A phenylalanine on an exposed strand marks the binding site of this target, an acetyltransferase from Bacilli. The structures and binding effects described here are all computed, not measured.

Target sequence: MAKEIQQGTSSFYIGDDETNPTAEIHYAESEDGNLIVDHTFVSEELRGQGVGEKLVKEVVQFARDKQKKIIPECTFAQKQFERNQDYQDVLLKN

Starting minibinder, 63 residues: MERVKRRILETVEELKKQGYKNFDFEFPNGTVIQTPSAEYVVEKVEKLGLKEPPKRIRAYRNQ

In silico complex, binder last:
């Protein structure tokens, strides 16, 4: 079966449904309507496939489409924004 | 499983008292979780049926 990233209510995930994903990136809405990326999770079956990076890329594209900024709260998202200049257009800067 | 969840909650609570705010968890089976929330980790431990505590927790200050 293809392991496609799907959009949940407040996440992007891989799995049969958003309540039991095998990988996910979760976001919450800030008071100003921006996206706080607060959790990432990758199960052992998906390790080593760049899934976490793909999940961040999906949230970045989602923020672009909605004209929102991202606050990378979890450490994985923080590292991705540090390493990837292509994402700076949606980084909410202090 | 209850011991695993309790150990996670106690460890994160102690680290938060020391000023740490974000955590990377790695489990013996290879599962990884990055979150400021012990409750999120406990939920994943329960749903995935993880029987062992994390083999590594990295903690970070300043967010």
């Amino acid at each position: 079966m293809a392991k496609e990233i799907q959009q949940g209510t407040s996440s992007f995930y891989i799995g049969d449904d958003e309540t039991n994903p095998t990988a996910e990136i979760h976001y919450a809405e800030s008071e100003d309507g921006n996206l706080i990326v607060d959790h990432t999770f990758v199960s052992e079956e998906l390790r080593g496939q760049g899934v976490g990076e793909k999940l961040v890329k999906e949230v970045v594209q989602f923020a672009r489409d909605k004209q929102k900024k991202i606050i990378p709260e979890c450490t994985f998202a923080q590292k991705q924004f540090e390493r990837n200049q292509d994402y700076q257009d949606v980084l909410l800067k202090n | 499983m209850e011991r695993v969840k309790r150990r996670i909650l106690e460890t994160v609570e102690e680290l938060k008292k020391q000023g740490y705010k974000n955590f990377d968890f790695e489990f013996p089976n290879g599962t990884v979780i990055q979150t400021p929330s012990a409750e999120y980790v406990v939920e994943k431990v329960e749903k995935l049926g993880l029987k062992e505590p994390p083999k590594r927790i990295r903690a970070y200050r300043n967010q």

The binder's second strand pairs with the target strand carrying that phenylalanine, F41, and its second helix lies against the ring. Its first and third strands meet the target helix bearing T75 and K79. Each variant is built from the current lead, initially the starting design, and compared with it.

## Variant 1: positions 44 and 60

The binder changes are K to M at position 44 and Y to F at position 60. K44, on the second helix, touches target F41 and forms a salt bridge with target E24; Y60, on the third strand, touches target T75. When modeled, the pair appears to impair binding. Both replacements keep their packing, so the lost salt bridge or hydroxyl may be responsible.

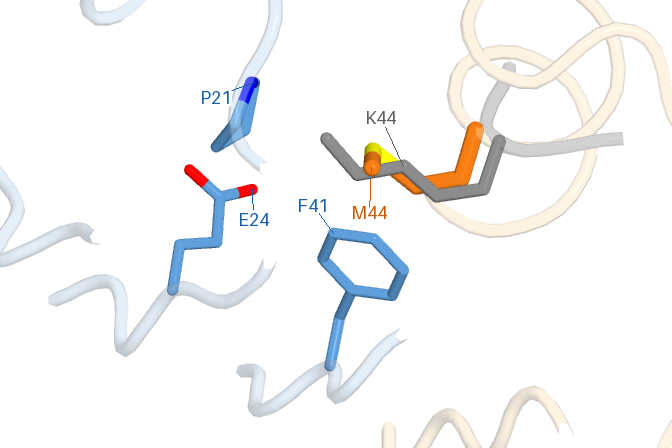
K to M at position 44 near target E24 and F41, with the old side chain gray, the new orange and target residues blue. Throughout, dashed lines are the polar contacts of just the one model drawn; only those that persist from model to model count as bonds in the text.

## Variant 2: positions 29 and 40

N to K at position 29 accompanies Y to M at position 40. Binder loop residue N29 hydrogen-bonds to target E44, while Y40, on the second helix, bonds to target E24 and rests against target H39 and F41. Together, the changes are predicted to disfavor binding strongly. No reliable pose emerges to show why.

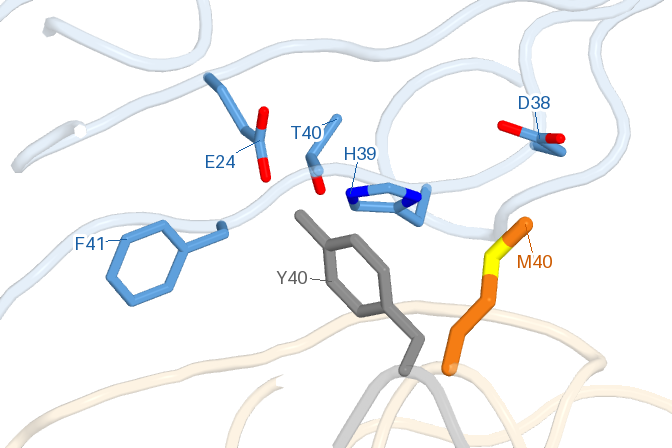
Y to M at position 40 near target E24, H39 and F41.

## Variant 3: positions 29 and 40

N to K at position 29 now comes with Y to H at position 40, replacing the same partners of target E44 and E24. For predicted binding, this is highly detrimental. The pose is again uncertain, though histidine's shorter reach might contribute.

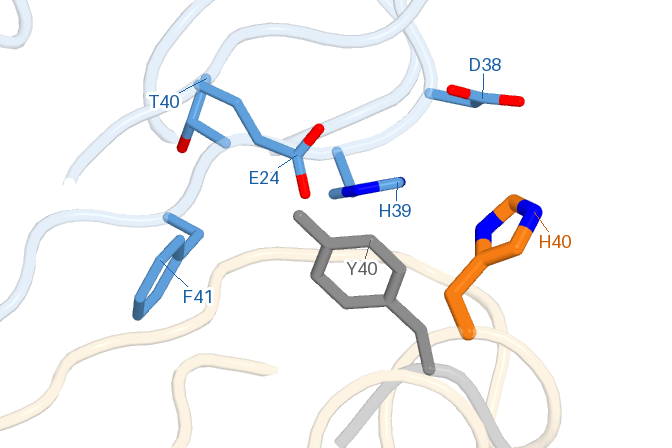
Y to H at position 40 near target E24, H39 and F41.

## Variant 4: positions 30 and 33

The second strand takes G to Y at position 30 and I to H at position 33. The glycine backbone bonds to target R47, and the isoleucine touches target F41. Predicted association is strongly disfavored relative to the current lead. No dependable pose results; bulk at 30 or polarity beside F41 could be the cause.

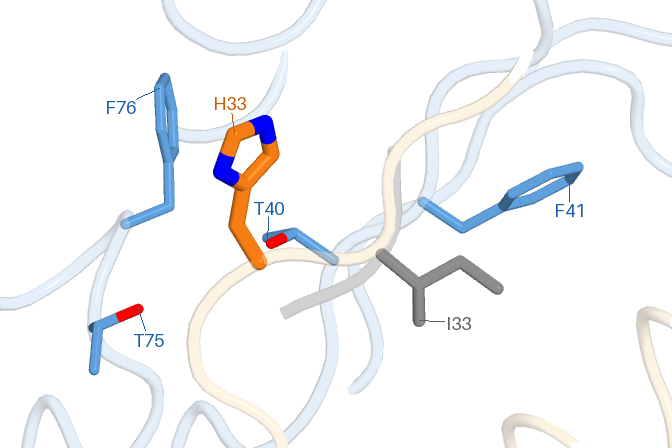
I to H at position 33, overlaid on the earlier design's pose near target T40 and F41.

## Variant 5: positions 24 and 36

The changes are D to L at position 24 and P to V at position 36. Binder D24, on the first strand, bonds to target T75 and pairs with K79, while the loop proline grazes target D38, H39 and E73. In the model, binding appears impaired. The valine gains a backbone bond with target D38, but the leucine has no stable partner and several second-strand contacts disappear, probably outweighing that gain.

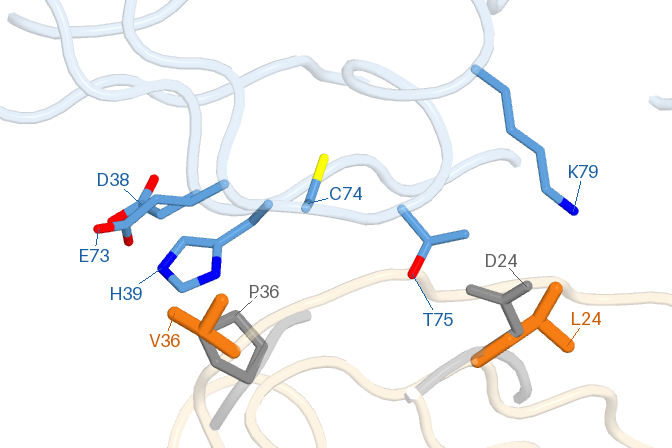
P to V at position 36 and D to L at position 24 near target D38, E73, T75 and K79.

## Variant 6: positions 32 and 33

V to E at position 32 joins I to F at position 33. The valine pairs backbones with target V42 and touches V42 and R47; the isoleucine touches target F41. Together, the changes are predicted to favor binding, and both are carried forward. Binder E32 keeps only the backbone bond, and F33 still meets F41. Packing between the two rings may help, though neither change is tested alone.

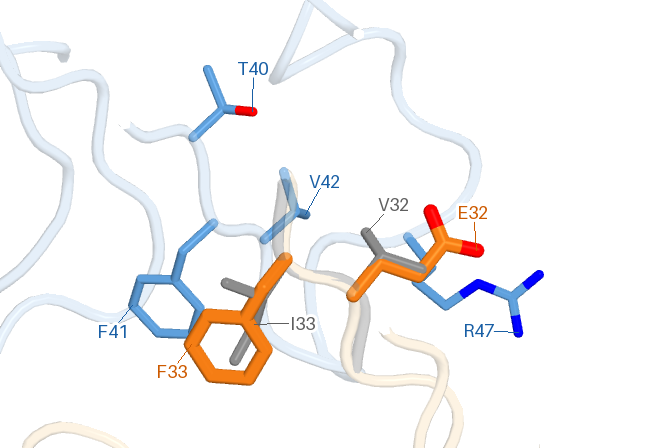
V to E at position 32 and I to F at position 33 near target F41, V42 and R47.

## Variant 7: positions 44 and 60

K to M at position 44 and Y to F at position 60 return on the new lead, where the lysine pairs with target E24 and the tyrosine touches target T75. For predicted binding, the pair is detrimental. Methionine meets target F41 and phenylalanine keeps the T75 contact, again suggesting a cost from losing one or both polar groups.

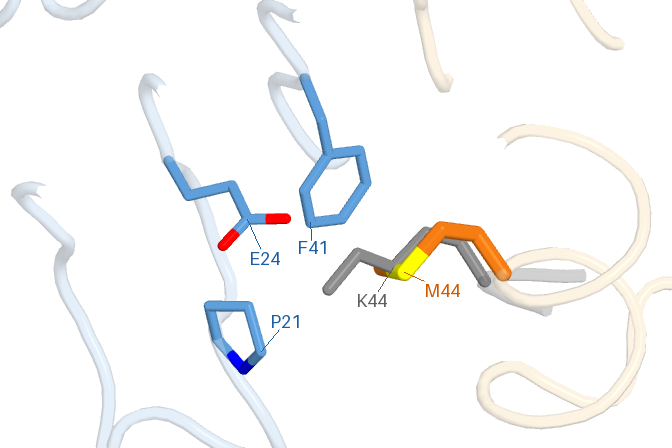
K to M at position 44 near target P21, E24 and F41.

## Variant 8: positions 30 and 40

G to Y at position 30 comes with Y to S at position 40. The glycine bonds to target R47, and the original tyrosine engages target E24, H39 and F41. Computed association is strongly disfavored relative to the current lead. Without a trustworthy pose, the two effects cannot be traced to contacts.

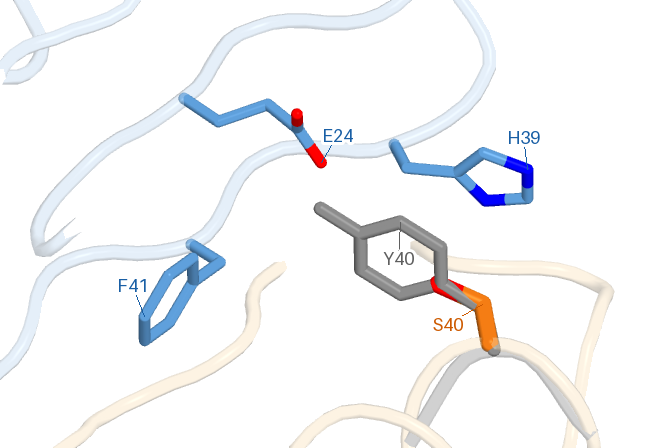
Y to S at position 40, overlaid on the earlier design's pose near target E24, H39 and F41.

## Variant 9: positions 36 and 60

P to E at position 36 and Y to M at position 60 replace residues touching target E73 and T75, respectively. Modeled binding appears severely impaired. Methionine still reaches T75, but the new glutamate sits near E73, and binder D24 loses its bonds to target T75 and K79. Repulsion between the glutamates plausibly unsettles this region.

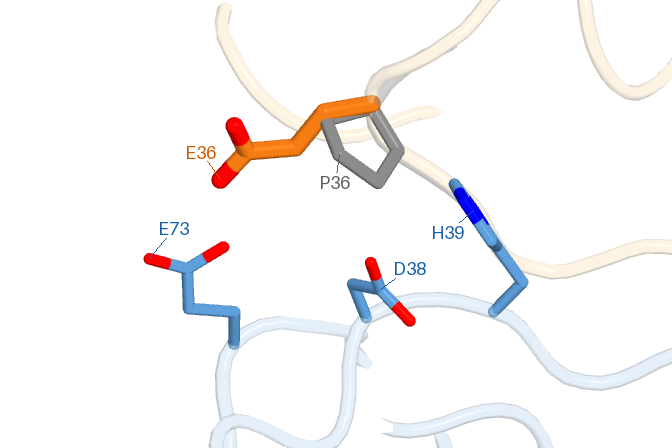
P to E at position 36 near target D38, H39 and E73.

## Variant 10: positions 34 and 44

Q to W at position 34 accompanies K to M at position 44. The second-strand glutamine bonds to target T40 through backbone and side chain and touches target F76; the lysine pairs with target E24. Together, the changes are predicted to favor binding strongly, and both enter the current lead.

Binder W34 keeps the backbone bond and spreads across target T40, F41, V42 and F76, while M44 meets F41. Binder Y60 gains a hydrogen bond to target K79, and binder K47 loses one to target T19. Burial of nonpolar surface under the broad indole ring is a likely reason, although methionine may contribute.

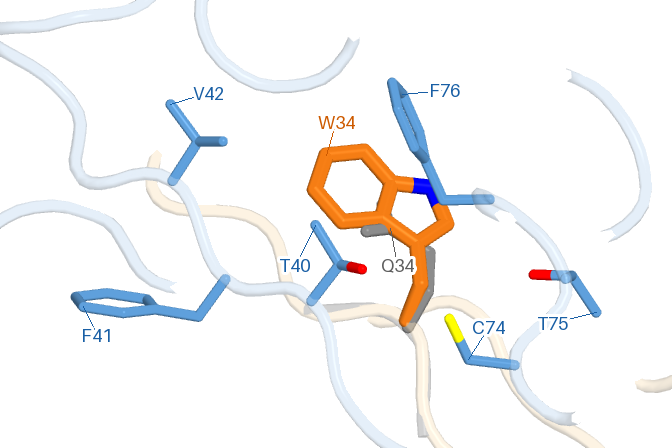
Q to W at position 34 near target T40, F41, V42 and F76.

## Variant 11: positions 29 and 40

N to R at position 29 and Y to K at position 40 replace hydrogen-bond partners of target E44 and E24. For predicted binding, this is highly detrimental. Arginine forms a salt bridge with E44, but lysine touches only target H39. The lost contacts with target E24 and F41 probably matter more than the new bridge.

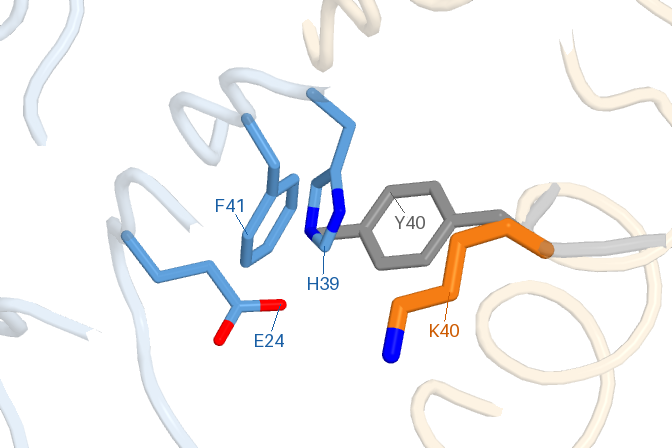
Y to K at position 40 near target E24, H39 and F41.

## Variant 12: positions 34 and 60

W to D at position 34 joins Y to F at position 60. The tryptophan spans target T40, F41, V42 and F76, and the tyrosine engages target T75 and K79. Predicted association is strongly disfavored relative to the current lead. The pose is unresolved, but a small, charged aspartate seems poorly suited to that largely nonpolar patch.

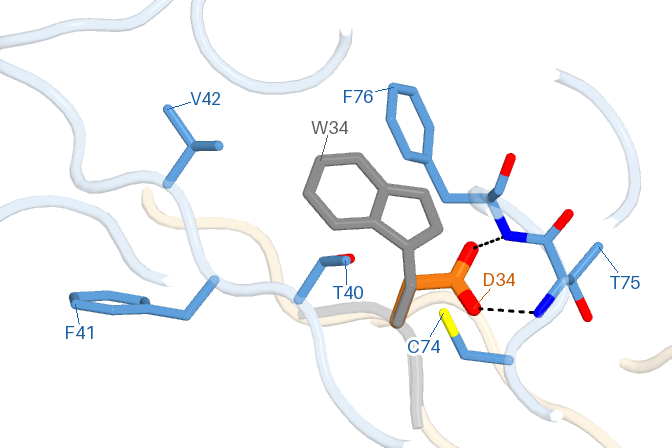
W to D at position 34 near target T40, V42 and F76.

## Variant 13: positions 40 and 44

The changes are Y to S at position 40 and M to F at position 44. Both old residues touch target F41, and the tyrosine also engages target E24 and H39. When modeled, the pair appears to impair binding greatly. Serine bonds to H39 but reaches neither E24 nor F41. The new phenylalanine touches F41, apparently without compensating.

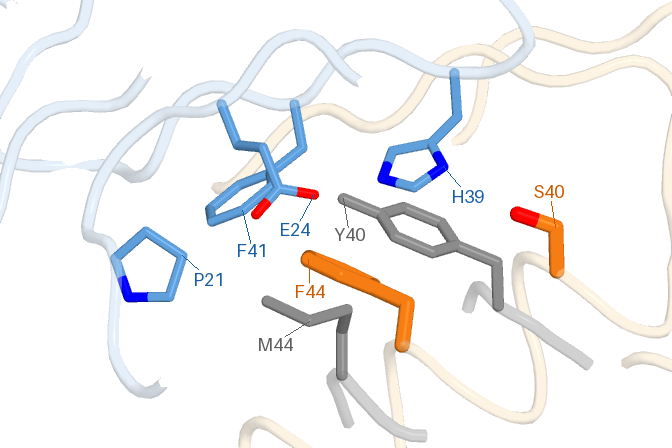
Y to S at position 40 and M to F at position 44 near target E24, H39 and F41.

## Variant 14: positions 34 and 35

W to M at position 34 comes with T to R at position 35. The tryptophan covers the patch around target V42 and F76, and the threonine bonds to target H39. Together, the changes are predicted to disfavor binding sharply. No reliable pose is found; less nonpolar coverage and crowding by arginine are both possible causes.

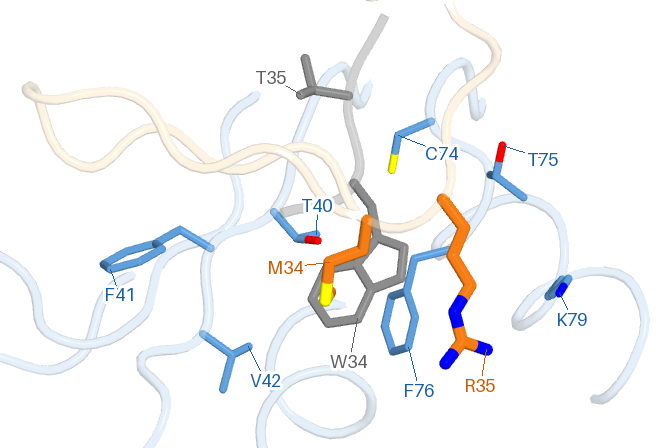
W to M at position 34 and T to R at position 35 near target T40, F41 and F76.

## Variant 15: positions 32 and 36

E to I at position 32 accompanies P to H at position 36. The glutamate pairs backbones with target V42, and the proline touches target E73. For predicted binding, the pair is detrimental. Isoleucine adds contact with target R47 and histidine bonds to E73, while binder Y60 loses its bond to target K79. These mixed shifts do not clearly explain the result.

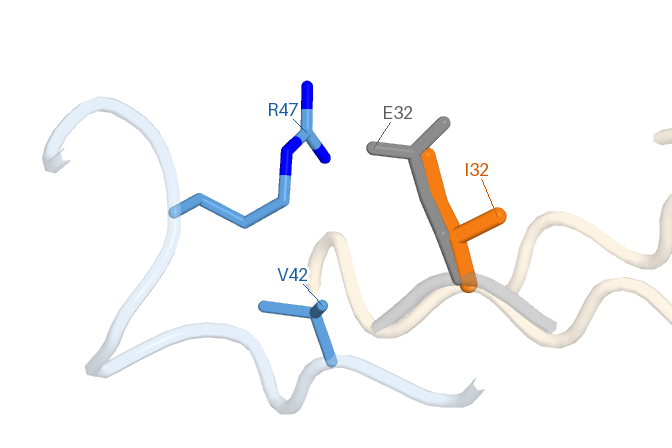
E to I at position 32 near target V42 and R47.

## Variant 16: positions 48 and 60

L to I at position 48 joins Y to G at position 60. The leucine, on the second helix, touches target F41, and the tyrosine engages target T75 and K79. Computed association is disfavored relative to the current lead. Isoleucine still meets F41, but glycine makes no lasting contact and binder W34 slips off F41, suggesting a looser interface.

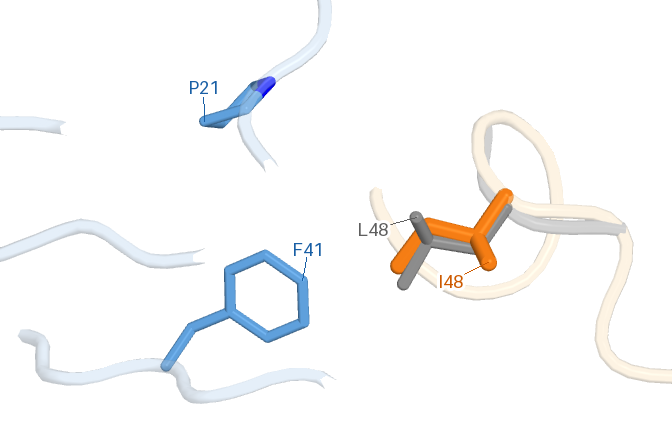
L to I at position 48 near target P21 and F41.

## Variant 17: positions 40 and 47

The changes are Y to T at position 40 and K to H at position 47. The tyrosine engages target E24, H39 and F41, whereas the lysine only brushes target T19. Modeled binding appears severely impaired. Threonine retains only H39, and the new histidine grazes target N20. Loss of the tyrosine's ring and hydrogen bond is the likelier cause.

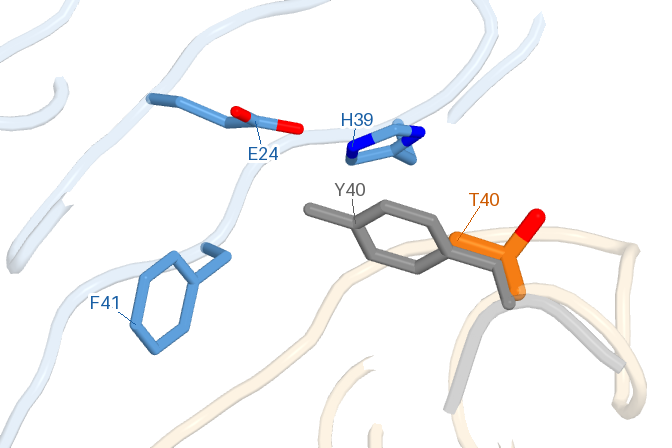
Y to T at position 40 near target E24, H39 and F41.

## What this target wants

The best design is variant 10, predicted to bind far better than the start. It carries V to E at position 32, I to F at 33, Q to W at 34 and K to M at 44.

Final sequence: MERVKRRILETVEELKKQGYKNFDFEFPNGTEFWTPSAEYVVEMVEKLGLKEPPKRIRAYRNQ

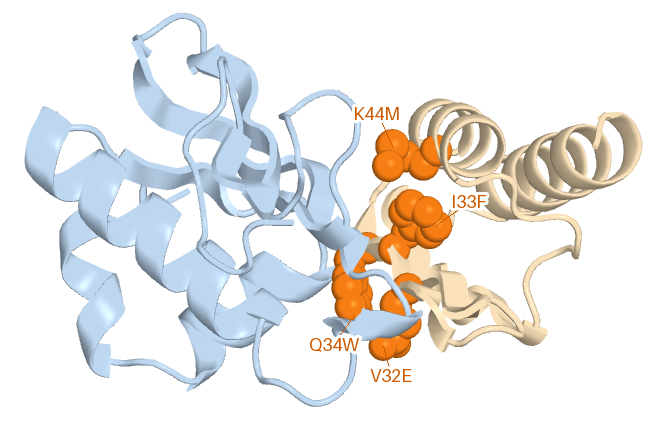
The final complex, with the target pale blue, the binder pale orange and side chains that differ from the start as orange spheres.

The predictions favor a binder strand whose positions 32 and 34 pair backbones with target V42 and T40, together with nonpolar side chains around target F41, here binder F33, M44 and L48. They favor tryptophan at 34, reaching across to target F76, and tyrosine at 40, whose ring meets target H39 and F41 while its hydroxyl bonds to E24. Every variant replacing either is predicted to bind far worse, though each also carries a second change.

At the edges, the predictions favor keeping binder D24 and Y60 by the target's T75 helix, and proline at 36. They argue against small or charged residues at 34 and 40, an acid beside target E73 and, less certainly, bulk at binder position 30.